Substitutions in an antibody Fv designed against ThiS

The target was the thiamine biosynthesis protein ThiS from Synergistota, possibly a single domain of it: MIRLKIRPEYADLYGVDESSVLMPSAGETIRDYVVRSGIGKEENILPVVNNRTKPWNYSFSEGDVLEIYPMAASG

The starting Fv was: VH: QVQLQQSGAELVKPGASVKLSCKASGYTFTSDLANWVRQRPEQGLEWIGWIIPDTGVIQYNEKFKGKATLTTDTSSSTAYMQLSRLTSEDSAVYFCARLDLDSNTYYWGQGTLVTVSA VL: DIVMTQSPATLSVTPGDRVSLSCRASQSINDNLHWYQQKSHESPRLLIKYASELLSGIPSRFSGSGSGSDFTLSINSVEPEDVGVYYCQNDLMGLLTFGAGTKLELK

Predicted complex (target, then binder):
């Protein structure tokens, strides 16, 4: 199973949390998940998988932990 | 071995702008974050920002927003940083540090000395 | 901003000594902590990534430990060539911050 964590900073900025969005699936790319779930815009998200920043075409593997960080431009 | 080639030293007057470059040589990153870092004498390392060459997405350190402008040319695997409205406080060595997103490893260029003098 | 605090500022040692350099984050950064060595007039050299992963080509006398907010770089037997400044670096949330450095010097 893929686990999802949304950083509080992102949740506060955009009004989303783990309970309000669909879960990612194994074999899905980060980009396809973000589009399907509506969790946010690519330009506002830094995607982190297993504590490592990953490219948007990264495909999820079983047991991955996706963490959504904001792209905080100011403040 | 990954090698990052940075542009040569700059001697400029206050108020001028300079554009620095950082090119991967002999290696093509599949996906990376191109970071820029300033080192002034006696003040250590300061992160300026990064750009994702493939998408153009940028993150700045707030301190450098308005001072630094990051761009890229993916066809030549080159990252650029323009520094504007230079003052003596901007005299430093400027490093590029590219994070390879496949290996999650930082690779550093040799640095570019920028000297701002009247 | 996450503040990285390194101690001591300067460490004077004799070859063969075991040393430990401290880096503390102002909040938890998981294992998003990297260690560098910088020698005079050189770029930083990555020694350890993600708290404990030793880079290829780095001598095995270097090691890193810790997670969360308290991290240590250890050199189990200092060599003369280890002289330089050691920096820790955080990259949590894609925001890079550096410690002020620890200068390692020989007595």
């Amino acid at each position: 199973m893929i686990r999802l964590k949304i950083r509080p900073e992102y949740a506060d900025l955009y009004g989303v949390d783990e309970s309000s969005v669909l879960m990612p699936s194994a074999g899905e790319t980060i980009r396809d998940y973000v589009v399907r779930s509506g969790i946010g815009k690519e330009e506002n998200i830094l995607p982190v998988v297993n504590n490592r920043t990953k490219p948007w075409n990264y495909s999820f593997s079983e047991g991955d932990v996706l963490e959504i960080y904001p792209m905080a431009a100011s403040g | 071995q990954v090698q990052l080639q940075q542009s040569g030293a700059e001697l400029v007057k206050p108020g001028a702008s300079v554009k620095l470059s950082c090119k991967a040589s002999g290696y093509t990153f599949t996906s990376d974050l191109a970071n820029w870092v300033r080192q002034r004498p006696e003040q250590g390392l300061e992160w300026i920002g990064w750009i994702i060459p493939d998408t153009g997405v940028i993150q700045y350190n707030e301190k450098f927003k308005g001072k630094a402008t990051l761009t890229t040319d993916t066809s030549s695997s080159t990252a650029y940083m323009q520094l504007s409205r230079l003052t003596s406080e901007d005299s430093a060595v400027y490093f590029c540090a590219r994070l390879d997103l496949d290996s999650n490893t930082y690779y550093w260029g040799q640095g570019t000395l920028v000297t701002v003098s009247a | 901003d996450i503040v990285m605090t390194q101690s001591p500022a300067t460490l004077s040692v004799t070859p063969g000594d075991r040393v430990s350099l401290s880096c503390r984050a102002s909040q938890s950064i998981n294992d998003n902590l990297h260690w560098y060595q910088q020698k005079s007039h050189e770029s930083p050299r990555l020694l350890i990534k993600y708290a404990s992963e030793l880079l290829s080509g780095i001598p095995s006398r270097f090691s890193g430990s810790g997670s969360g907010s308290d991290f240590t770089l250890s050199i189990n037997s200092v060599e003369p060539e280890d002289v330089g400044v050691y920096y820790c670096q955080n990259d949590l949330m894609g925001l890079l911050t550096f410690g002020a450095g620890t200068k390692l010097e020989l007595k």

Binder residues carry the prefix H: (heavy chain) or L: (light chain), and unprefixed residues belong to the target. Numbering is sequential along each chain. The site comprised a loop from N51 to N57, the C-terminal tail from M71 to G75, strand residues I45, L46 and Y69, and helical residues R31, E42 and E43. All structures and binding effects described here came from computation rather than experiment. Each step altered the incumbent, the best design up to that point, and was compared with it.

Step 1. L:M93R replaced a CDR-L3 methionine that packed against Y69 and P70. Computed binding fell sharply, and the starting design remained the incumbent. The variant could not be placed on the target with confidence, so its contacts were unknown. A charged guanidinium group probably suited this ring-lined surface poorly, since it is much more costly to remove from water than a methionine side chain.

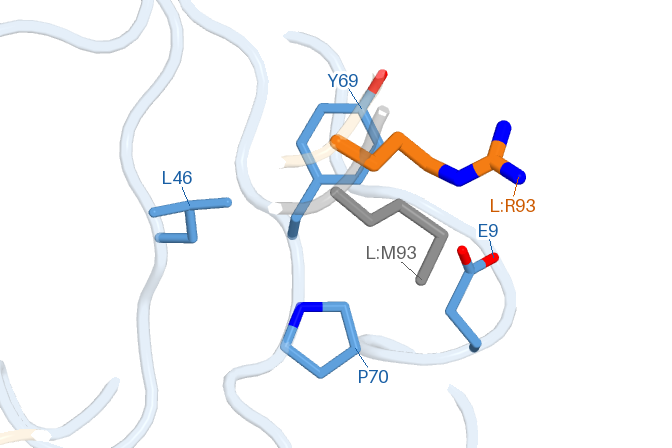
L:M93R is shown with target residues E9, L46, Y69 and P70, with the old side chain in gray, the new one in orange and the target's residues in blue. Each close-up shows one of several predicted models, with close polar atoms joined by dashes; the description keeps to bonds found in a majority of the models.

Step 2. H:S31N changed a CDR-H1 serine that rested on P55. The variant scored above the starting design and became the incumbent. Asparagine kept the P55 contact and added a hydrogen bond to N57, plausibly because its amide reached farther than the serine hydroxyl. In CDR-H2, H:D54 also gained a salt bridge with R31 and H:T55 began to pack on W56, so part of the benefit may have been indirect.

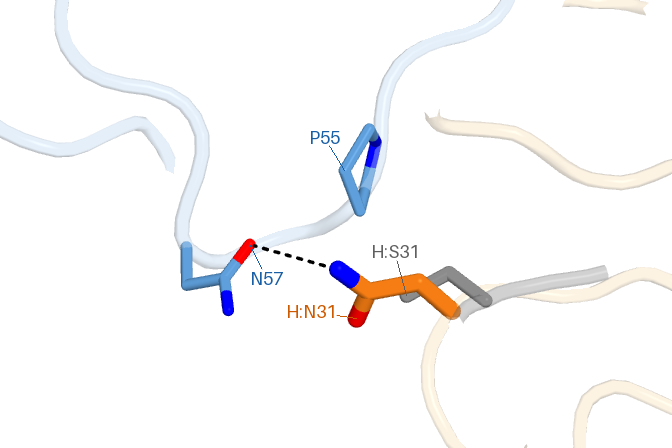
H:S31N is shown with target residues P55 and N57.

Step 3. H:N104Q lengthened a CDR-H3 asparagine that packed on R52 and formed hydrogen bonds with K54 and the T53 backbone. Computed binding was essentially unchanged, and the substitution was not kept. Glutamine preserved the R52 and T53 contacts but lost the bond to K54, which suggested that this bond contributed little.

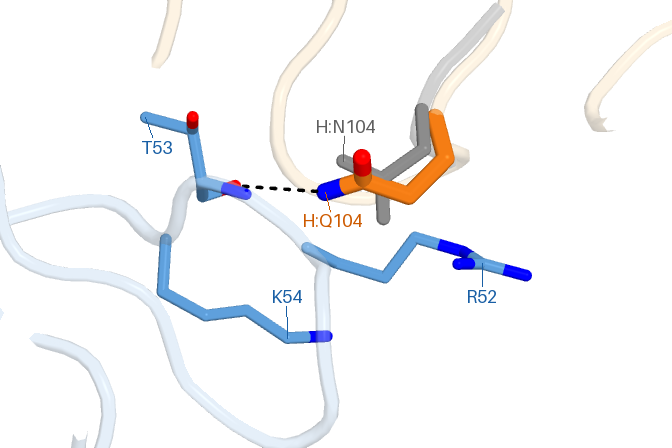
H:N104Q is shown with target residues R52, T53 and K54.

Step 4. L:D31S altered a CDR-L1 aspartate that formed a salt bridge with R52. The result was a large predicted loss, and the incumbent stood. No reliable binding pose emerged. Serine is polar but uncharged, and its short hydroxyl side chain was presumably no replacement for a carboxylate facing arginine.

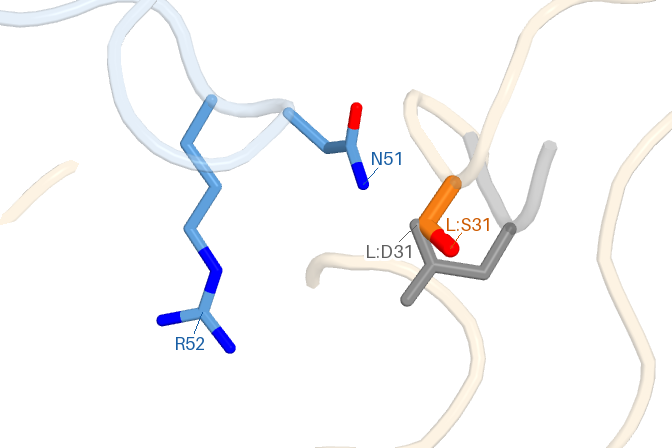
L:D31S is shown with target residues N51 and R52.

Step 5. L:D31A put a methyl group in place of the same R52-paired aspartate. This variant scored far below the incumbent and was discarded. Its position on the target was again uncertain. The similar results for alanine and serine pointed to the missing negative charge as the likely cause, even though L:E53, another partner of R52, remained in the sequence.

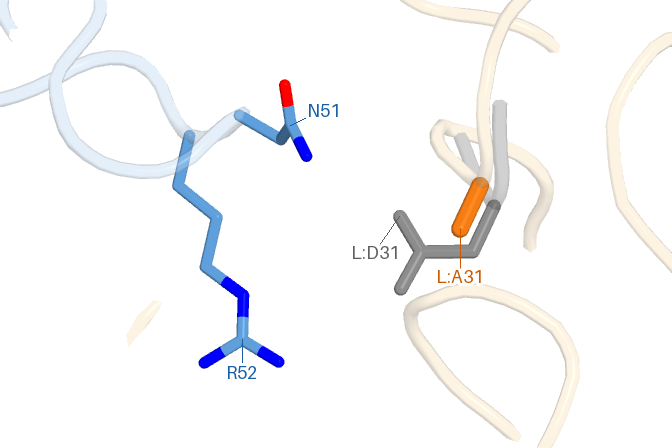
L:D31A is shown with target residues N51 and R52.

Step 6. H:V57Q exchanged a CDR-H2 valine that lay against E43 and M71 in the incumbent. Computed binding went up, and the substitution was carried forward with H:S31N. Glutamine still packed on M71 and now formed hydrogen bonds with the backbone of E42 and I45. Its methylene groups apparently maintained the nonpolar contact, while its amide satisfied main-chain groups that valine could not.

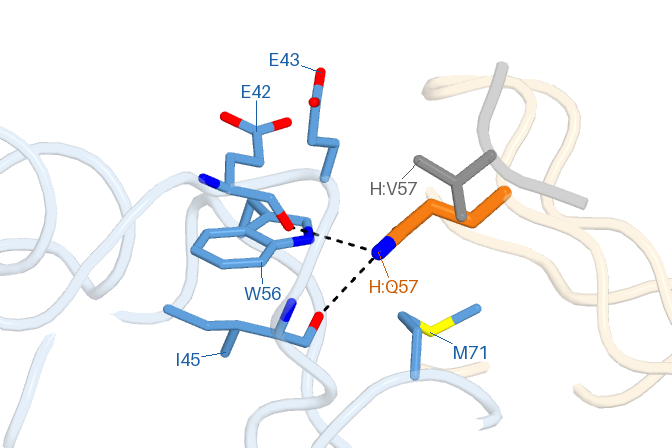
H:V57Q is shown with target residues E42, E43, I45, W56 and M71.

Step 7. H:N104Q was tested in the new incumbent, where the asparagine still contacted R52, the T53 backbone and K54. The two designs scored about level, so asparagine stayed. As before, glutamine gave up only the K54 hydrogen bond, and the change in CDR-H2 did not appear to have made that bond more important.

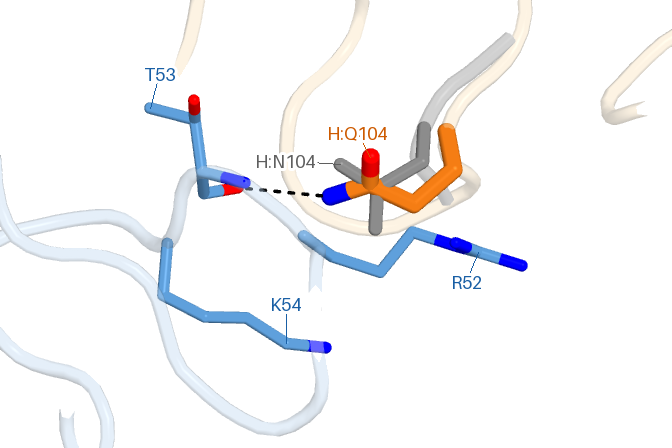
H:N104Q, made alongside H:Q57, is shown with target residues R52, T53 and K54.

Step 8. H:I52M replaced a CDR-H2 isoleucine that had no consistent contact with the target. It gave a predicted gain and joined the incumbent. Methionine packed on W56, probably because its longer, unbranched side chain could extend to the indole ring, a favorable partner for a thioether. Elsewhere, H:Q59 gained packing on M71 and H:L101 on K54, which may also have contributed.

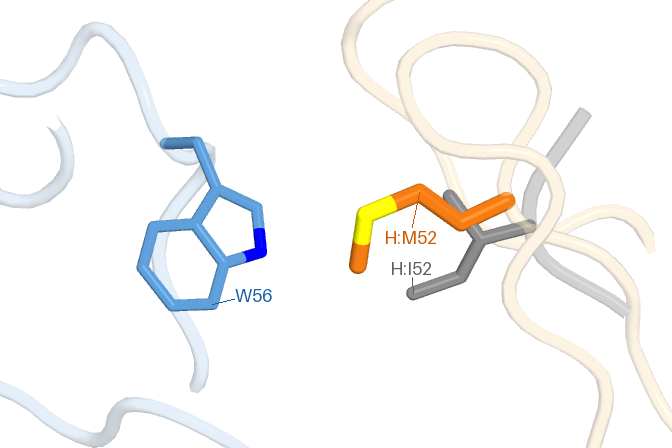
H:I52M is shown with target residue W56.

Step 9. L:D31I introduced a branched hydrocarbon at the aspartate that paired with R52. Computed binding dropped steeply, and the variant was rejected. Isoleucine packed on N51, but the salt bridge was gone. The heavy chain also lost the contacts of H:T55 with W56, H:Q57 with M71 and H:L101 with K54. Together with the serine and alanine results, this suggested that the charge pair helped position the whole Fv.

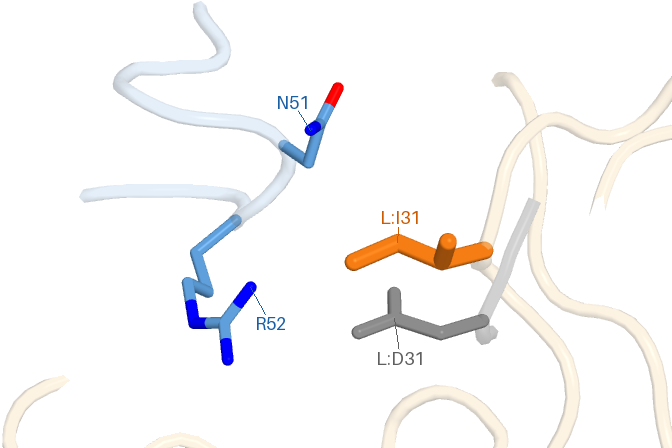
L:D31I is shown with target residues N51 and R52.

Step 10. H:D54W placed tryptophan at the CDR-H2 aspartate that formed a salt bridge with R31. The substitution was expected to hurt binding severely and was not adopted. Although an indole can stack against arginine, this one made no persistent target contact. Loss of the salt bridge was the likely cause, but an effect of the added bulk could not be excluded.

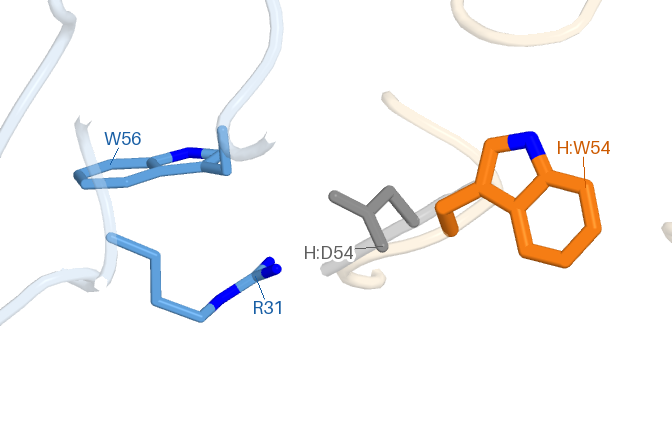
H:D54W is shown with target residues R31 and W56.

Step 11. L:N30S shortened a CDR-L1 asparagine that only grazed N51. There was no clear predicted gain or loss, and the incumbent was retained. Serine formed a hydrogen bond with N51. At the edge of the interface, such a bond may simply have replaced an equally good one with water.

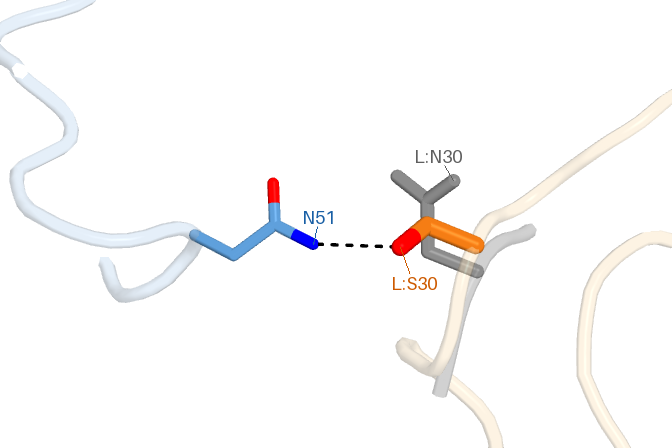
L:N30S is shown with target residue N51.

Step 12. H:N104Q was made in the incumbent carrying H:M52, with the asparagine still packed on R52 and bonded to K54 and the T53 backbone. Computed binding held about steady, and the substitution was set aside. Glutamine again retained the R52 and T53 contacts without the K54 bond, and this time H:L101 also lost its packing on K54. Contacts with that lysine therefore seemed to matter little.

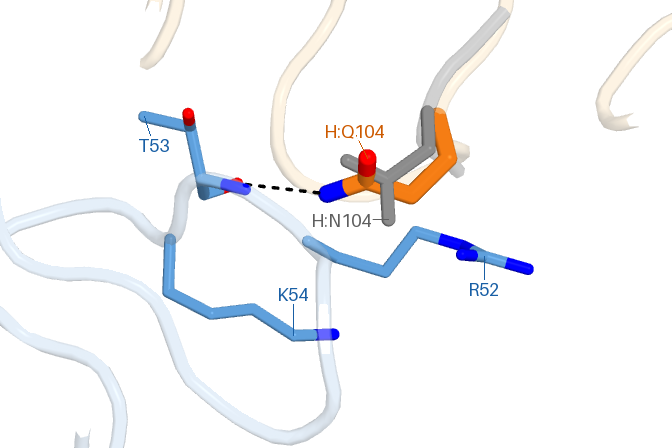
H:N104Q, made alongside H:M52, is shown with target residues R52, T53 and K54.

Step 13. H:I58L swapped a CDR-H2 isoleucine, in marginal contact with M71, for its isomer. The variant scored much like the incumbent and did not displace it. Leucine was equally remote from M71, so the change in branching probably had little to act on.

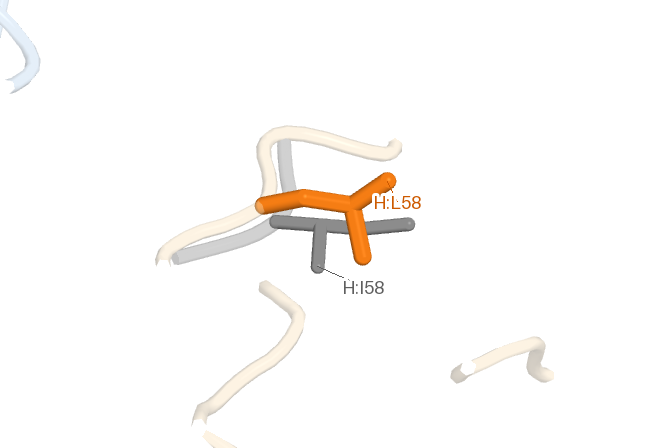
H:I58L is shown with no target residue close enough to be drawn.

Step 14. H:T55Y enlarged a CDR-H2 threonine that packed on W56. Computed binding went down, and threonine was kept. Tyrosine packed on both W56 and R31, while H:L101 lost its contact with K54. These contacts did not readily explain the result, particularly as the K54 contact had been lost without clear cost in step 12. The large ring may have crowded this part of the interface.

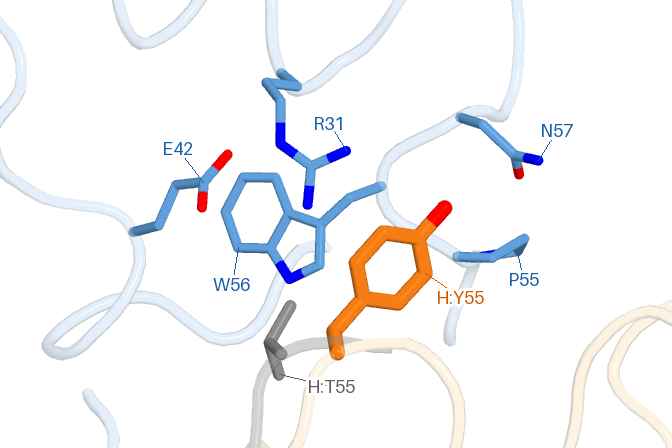
H:T55Y is shown with target residues R31, E42, P55, W56 and N57.

Step 15. L:M93F put an aromatic ring at the CDR-L3 methionine, which in the incumbent packed on Y69. The predicted effect was neutral, and methionine remained. Phenylalanine kept the Y69 contact and also touched R7. Taken with the arginine result in step 1, this suggested that the position needed nonpolar character more than a particular shape.

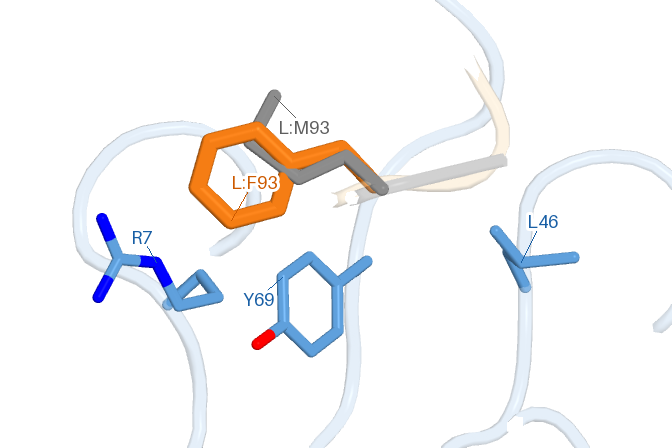
L:M93F is shown with target residues R7, L46 and Y69.

The best design overall carried H:S31N/H:I52M/H:V57Q. Its computed binding was far above that of the starting design, and its interface was predicted with confidence.

Its sequence was: VH: QVQLQQSGAELVKPGASVKLSCKASGYTFTNDLANWVRQRPEQGLEWIGWIMPDTGQIQYNEKFKGKATLTTDTSSSTAYMQLSRLTSEDSAVYFCARLDLDSNTYYWGQGTLVTVSA VL: DIVMTQSPATLSVTPGDRVSLSCRASQSINDNLHWYQQKSHESPRLLIKYASELLSGIPSRFSGSGSGSDFTLSINSVEPEDVGVYYCQNDLMGLLTFGAGTKLELK

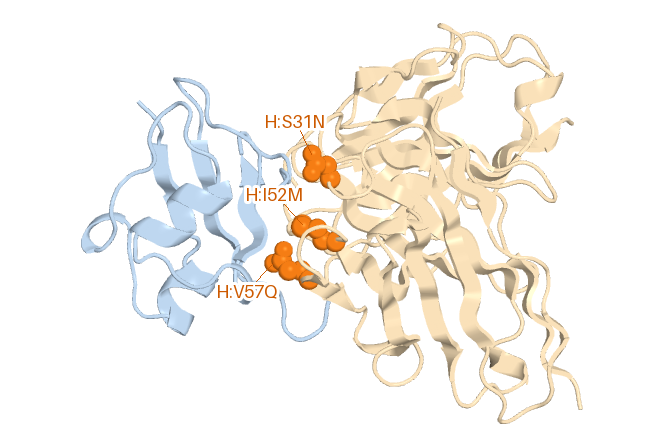
The whole final complex is shown with the target in pale blue, the binder in pale orange and the side chains that differ from the start as orange spheres.

The predictions favored a binder that met the target's R52 and R31 with carboxylates, at L:D31 and H:D54 respectively. L:E53 and L:Y50 also engaged R52 but were not varied. Around these charge pairs, the preferred side chains were amides able to reach polar partners: H:N31 for N57, and H:Q57 for the E42 and I45 backbone and, in the final model, W56. At H:104, either asparagine or glutamine served against R52 and the T53 backbone.

The nonpolar surfaces were best matched by a flexible H:M52 and a compact H:T55 on W56, and by methionine or phenylalanine at L:93 on Y69. Untested positions completed the interface, including H:W50 on L46 and M71, H:L101 on T53 to P55, and H:Q59, H:K65 and L:L95 along the tail. The predictions argued against uncharged replacements for L:D31, tryptophan at H:54, tyrosine at H:55 and arginine at L:93. Added contacts with N51 or R7 brought no clear predicted benefit.